# Side-chain substitutions in a minibinder against an ABM domain-containing protein

The starting design was a helical minibinder of 92 residues that lay with its second helix against the target, an ABM domain-containing protein.

Target sequence: MFDLIVIVRVPESDEIPAVADALARMRPLCLAEDGCVAWEAYQSQDDPGRFVLVERWASRAHWEAHDSGDAIQKIYVPELLPRIEREVHPSSPVSSAQ

Starting design: GARERRRRAFLDRLVRDLAAEAARRYGLSPEEGGRAEAILRDVYERQYARYIFARLDRHPPGEVDGLHAELVAAFNKPRFRRLRRRIERLSQ

Co-folded model of the target and the binder:
Amino acid sequence: MFDLIVIVRVPESDEIPAVADALARMRPLCLAEDGCVAWEAYQSQDDPGRFVLVERWASRAHWEAHDSGDAIQKIYVPELLPRIEREVHPSSPVSSAQ
Amino acid sequence: GARERRRRAFLDRLVRDLAAEAARRYGLSPEEGGRAEAILRDVYERQYARYIFARLDRHPPGEVDGLHAELVAAFNKPRFRRLRRRIERLSQ
Repeated sequence: MFDLIVIVRVPESDEIPAVADALARMRPLCLAEDGCVAWEAYQSQDDPGRFVLVERWASRAHWEAHDSGDAIQKIYVPELLPRIEREVHPSSPVSSAQ
Repeated sequence: GARERRRRAFLDRLVRDLAAEAARRYGLSPEEGGRAEAILRDVYERQYARYIFARLDRHPPGEVDGLHAELVAAFNKPRFRRLRRRIERLSQ
């Protein structure tokens, strides 16, 4: 398993709806990709310009293959990256999954 | 390895060419041009490099110039306006 948490900030408040829309459109594409086990995006209730992505991939290799896929190349790169600051945190569950 | 060297060479060329174009466009001094290159390198290494390399790895060696030209042209698109303004302000 390759798990990661991505913290996203949107510096320009008028761009927040476009980022939320782009993330919503990415989800079904990501989940359709080989090895995508979980892919969720959450918007903070306390700070609307902050999003948290929770991703789980079957392996690091599956996650690396994702970089050339449609979710990344057609949505994330052209629509999100110019509008966001991000932190990518490879992570492990604190509690083991059963 | 050869793949890592190809990736580094491509990114270095891209960043240098973007910085050179910005310096000419905004009339940057040599010092300001160096700062522009540092900003562009930081942004492209942090935000874009992984996704550029995913495309580069799939291009035959003879088609690398097409990808480079595409990425240089993309810098002029509206989506890069904030980054261009950050670099333009170096001349102030």

On binder helix 2, Tyr51 nestled among target Asp67, Ile72, Tyr76, Val77, Leu81 and Arg86, while binder Arg50 formed a salt bridge with target Asp67. On helix 4, binder Arg82 paired with target Glu12.

All structures and effects on binding were computed, not measured. Each design was built from the parent sequence, meaning the best one so far, and compared with it.

## R58Q and R82G

With R58Q and R82G present, the binder's predicted hold loosened. In the parent sequence, Arg58 grazed target Ser68 and Arg82 paired with target Glu12. Glycine cannot form that salt bridge and tends to destabilize helices, but the variant could not be placed reliably, so the cause remained uncertain.

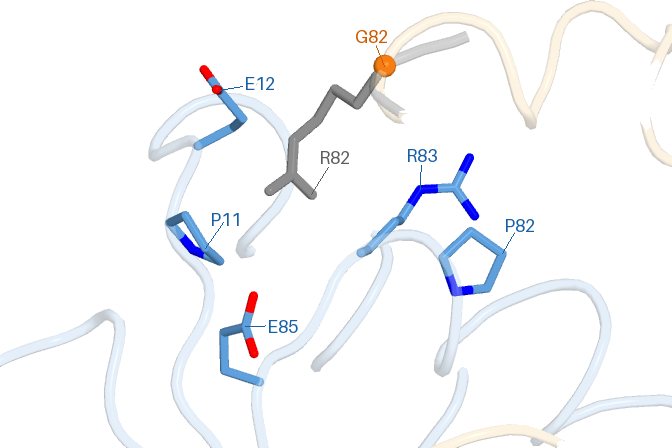
R82G laid onto the parent's pose, with the old side chain gray, the new residue orange, and target residues including Glu12 and Glu85 blue. Dashes in these pictures mark polar contacts in a single prediction; the description keeps to bonds found in a majority of the models.

## Y48F and K77S

The Y48F and K77S variant was predicted to be a far stronger binder, and it became the parent sequence. Binder Tyr48 had touched target Val77 and Leu81, whereas Phe48 met Leu81 and Pro82. Binder position 77 made no lasting contact either way. Elsewhere, binder Arg58 gained a hydrogen bond to target Ser68, binder Arg81 paired with target Asp14, and binder Arg79 lost its packing against target Pro78 and Pro82. Shedding a hydroxyl may have suited the nonpolar patch, although neither substitution was tested alone.

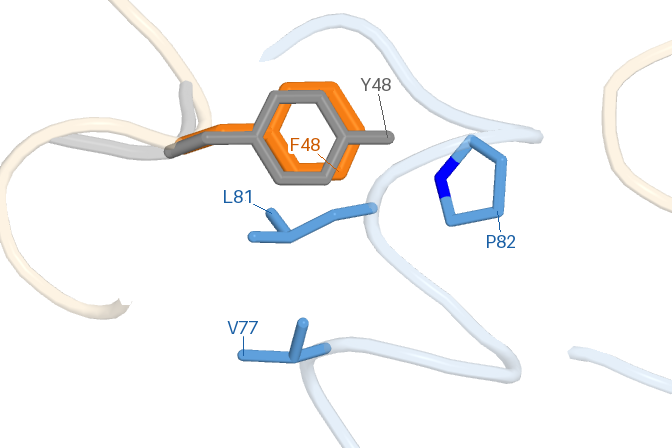
Y48F beside target Val77, Leu81 and Pro82.

## Q47V and R85D

With Q47V and R85D, predicted binding went down. Binder Gln47 had hydrogen-bonded to target Arg86 and the backbone of Leu81 and Ile84; valine merely rested against Leu81. Binder Asp85 lost arginine's salt bridge to target Glu12. Either loss could have mattered.

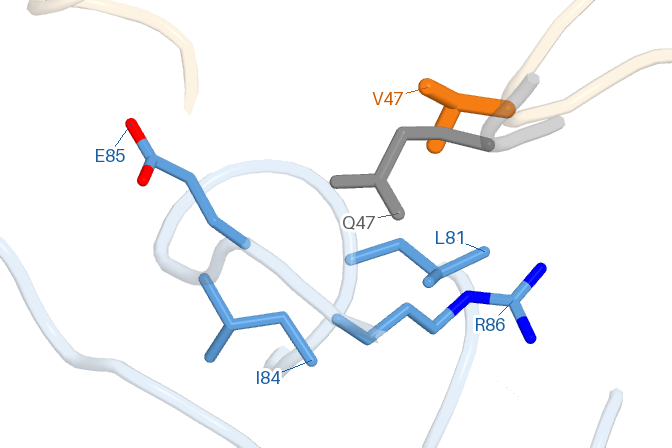
Q47V beside target Leu81, Ile84 and Arg86.

## Y51P and R79L

Once Y51P and R79L were present, the modelled hold loosened greatly, and no reliable pose emerged. Binder Tyr51 had supplied extensive packing, and binder Arg79 a hydrogen bond to the backbone of target Pro78. Proline removed the aromatic ring and probably distorted helix 2 as well.

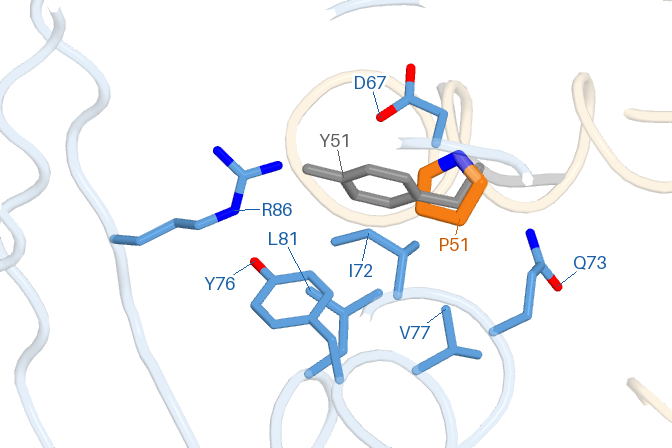
Y51P with target Ile72, Tyr76, Val77 and Arg86.

## R55E and F80L

The R55E and F80L variant was a far weaker binder in prediction, with no dependable placement. Binder Arg55 had leaned on target Gln73, and binder Phe80 on target Pro82. Adding negative charge near a rather acidic surface and removing a ring from against proline were both plausible costs.

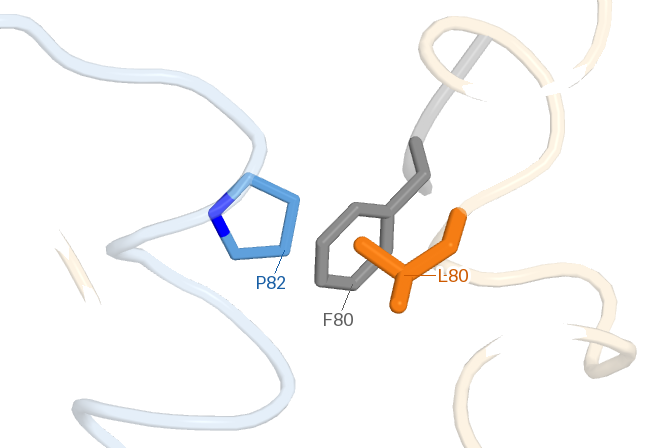
F80L with target Pro82.

## R58L and R79L

With R58L and R79L, computed binding fell sharply. Binder Leu58 lost the hydrogen bond to target Ser68. Binder Leu79 touched target Pro78, Pro82 and Arg83 but gave up the bond to Pro78's backbone, and binder Gln47 lost its bond to target Arg86. The new packing apparently did not compensate.

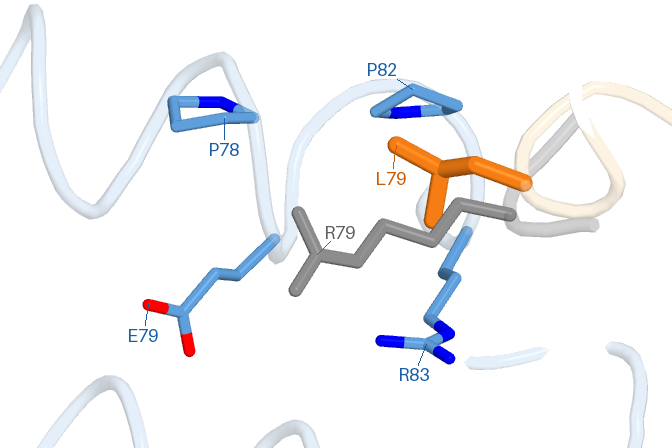
R79L among target Pro78, Glu79, Pro82 and Arg83.

## R55T

With R55T alone in place, the predicted hold slackened greatly. Binder Thr55 hydrogen-bonded to target Gln73, against which arginine had packed, while binder Arg79 lost its bond to target Pro78. Arginine's reach, charge or greater helix preference may have been worth more than the new hydrogen bond.

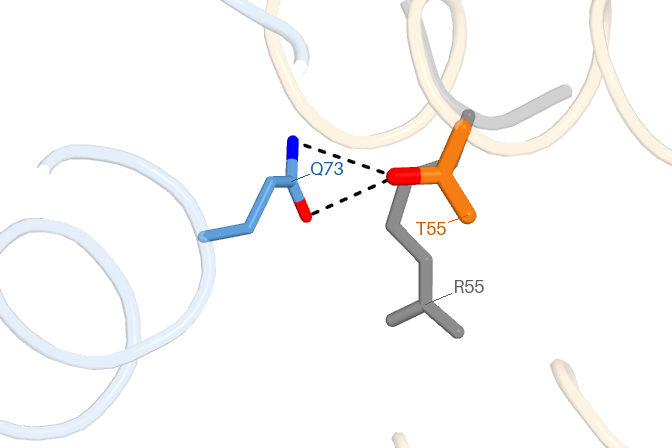
R55T beside target Gln73.

## Y51Q

The Y51Q variant was modelled as a much weaker binder. Binder Gln51 hydrogen-bonded to target Asp67 and Arg86 and still touched Ile72 and Val77, but lost the ring's contacts with Tyr76 and Leu81. This single substitution suggested that polar bonds could not replace a broad aromatic surface here.

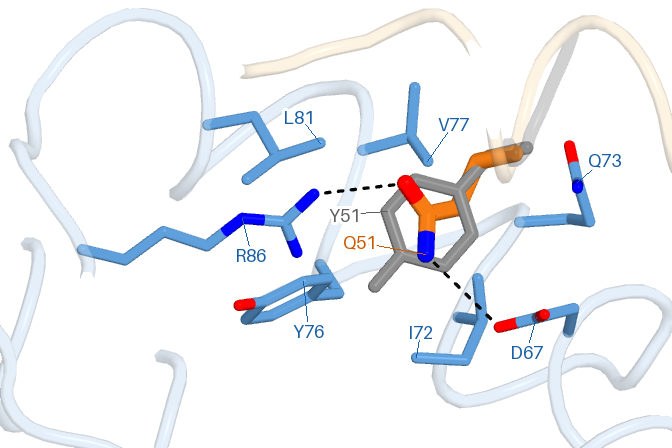
Y51Q with target Asp67, Tyr76, Leu81 and Arg86.

## L67Y and E88R

With L67Y and E88R, predicted binding went up, and both were carried forward. Binder Tyr67 just brushed target Gln73, where leucine had made no lasting contact, and binder position 88 made none before or after. Binder Arg81 gained packing against target Glu15. The contacts explained little, though a more positive helix 4 may have suited the acidic target residues facing it.

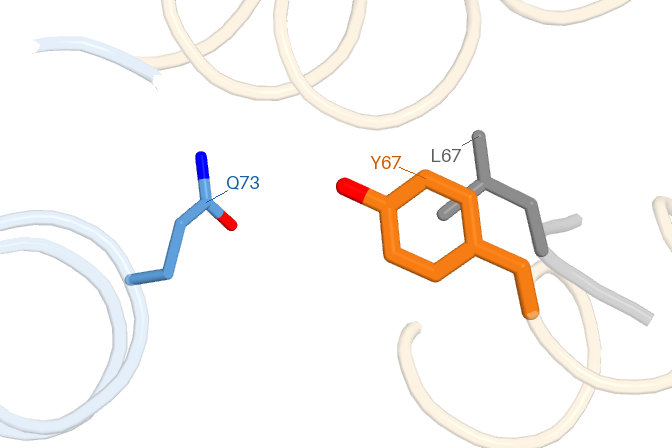
L67Y near target Gln73.

## Y51F and F75L

With Y51F and F75L present, the predicted hold stayed about the same, and the parent sequence was retained. Binder Phe51 kept all of tyrosine's packing but lost the hydrogen bond to target Arg86, while binder position 75 remained off the interface. The ring therefore seemed more important than its hydroxyl.

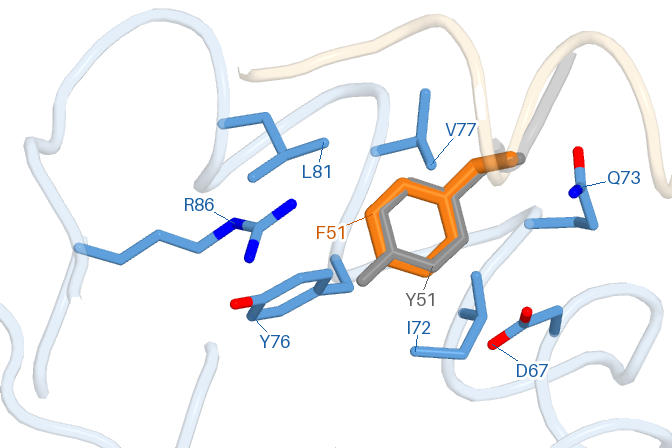
Y51F among target Ile72, Tyr76, Leu81 and Arg86.

## Y44F and F80V

The Y44F and F80V variant was expected to bind far more weakly. Binder position 44 had no stable target contact either way, and binder Val80 still touched target Pro82. Binder Gln47 lost its bond to target Arg86, although binder Arg81 gained a salt bridge to target Glu12. As with F80L, a smaller side chain may have covered the proline less well, but an effect of Y44F could not be excluded.

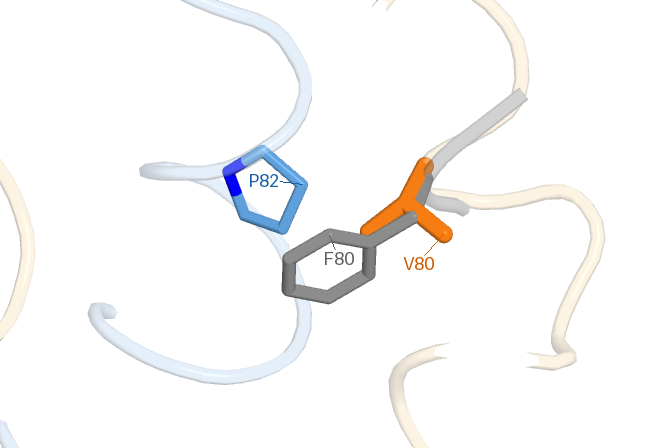
F80V beside target Pro82.

## R79I and R82I

With R79I and R82I, modelled binding declined. Binder position 79 shifted from target Glu79 and Arg83 to Pro82. Binder Ile82 still met target Glu12 but lost Pro11 and the salt bridge to Glu85, suggesting that this acidic region preferred a positive partner.

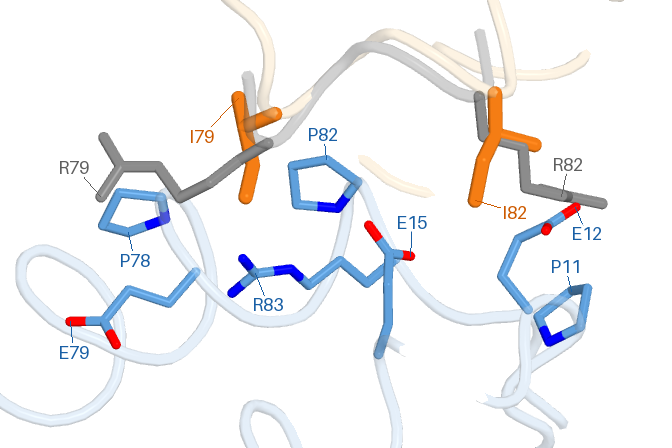
R79I and R82I with target Glu12, Glu79, Pro82 and Arg83.

## Y51R and R85P

Once Y51R and R85P were present, the predicted hold weakened severely, leaving no trustworthy pose. Arginine put a charge where binder Tyr51 had met largely nonpolar neighbors. Proline removed binder Arg85's salt bridge to target Glu12 and may have disrupted helix 4.

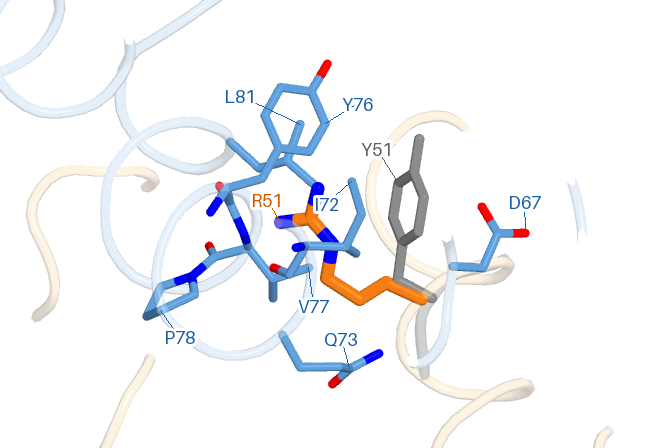
Y51R laid onto the parent's pose, among target Ile72, Tyr76, Val77 and Leu81.

## R79P

The R79P variant was the stronger predicted binder and became the parent sequence. Binder Pro79 touched target Glu79 and Arg83 just as arginine had, so the contacts did not explain the gain. Proline may have stiffened this binder loop, or eased repulsion from target Arg83.

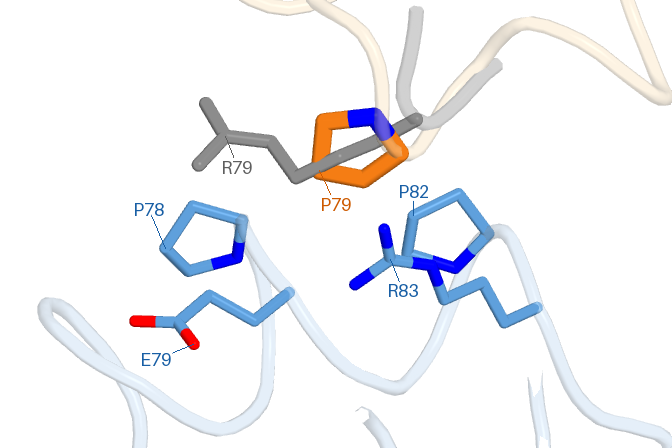
R79P among target Pro78, Glu79, Pro82 and Arg83.

## Q47L and R58N

With Q47L and R58N, computed binding stayed roughly level, and neither was kept. Binder Leu47 traded a hydrogen bond to the backbone of target Ile84 for packing against Leu81, while binder Asn58 only grazed target Ser68. Neither position's hydrogen bond appeared essential in this background, a reason for caution in blaming earlier losses on them.

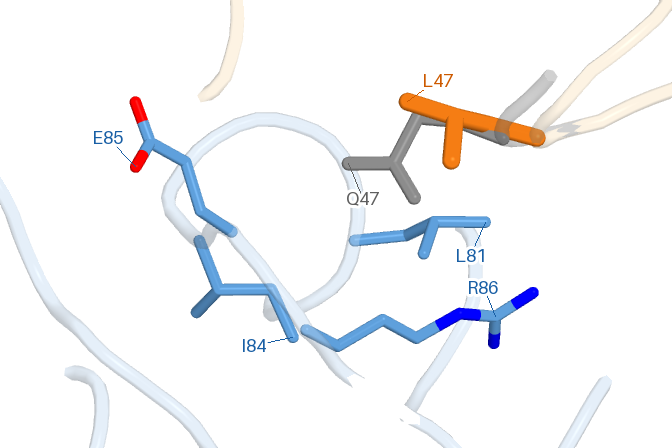
Q47L beside target Leu81, Ile84 and Arg86.

## P78N and P79R

With P78N and P79R present, the predicted hold loosened. Binder position 78 stayed off the target. Binder Arg79 kept the contacts with target Glu79 and Arg83 but brought like charge close to the latter. Repulsion or a more flexible loop could have accounted for the decline.

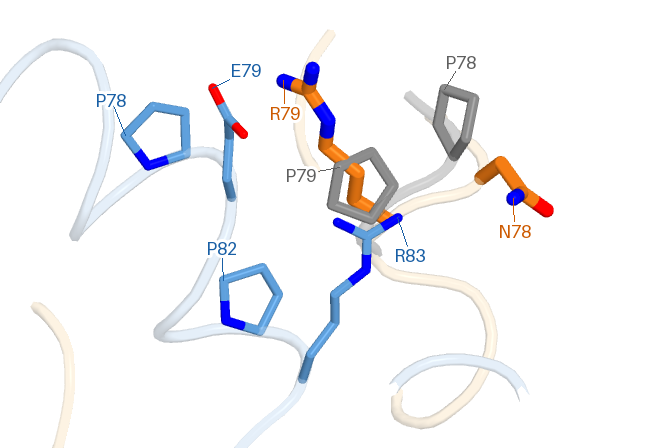
P79R and P78N near target Pro78, Glu79, Pro82 and Arg83.

## What the predictions favored

The best design overall carried Y48F, L67Y, K77S, R79P and E88R, and was predicted to bind far better than the start.

Final design: GARERRRRAFLDRLVRDLAAEAARRYGLSPEEGGRAEAILRDVYERQFARYIFARLDRHPPGEVDGYHAELVAAFNSPPFRRLRRRIRRLSQ

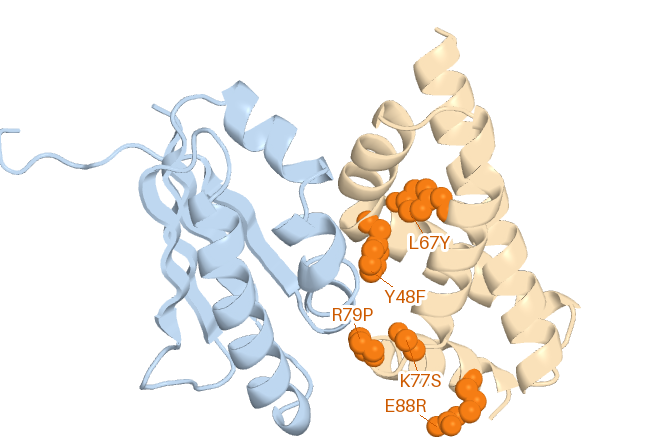
The final complex, with the target pale blue, the binder pale orange and side chains that differ from the start as orange spheres.

The predictions favored an aromatic center on the binder: tyrosine or phenylalanine at 51 against target Ile72, Tyr76, Val77 and Leu81, probably supported by binder Phe48 and Phe80 around target Pro82. Around it lay binder arginines, with Arg55 against target Gln73, the untested Arg50 paired with target Asp67, and Arg81, Arg82 and Arg85 facing target Glu12, Asp14, Glu15 and Glu85. Proline was preferred to arginine at binder loop position 79, while positions 47 and 58 tolerated leucine and asparagine together.

The clearest things to avoid in the binder were glutamine at 51 and threonine at 55. Paired substitutions also argued, less directly, against shrinking Phe80, removing positive charge from helix 4, or placing proline within a helix.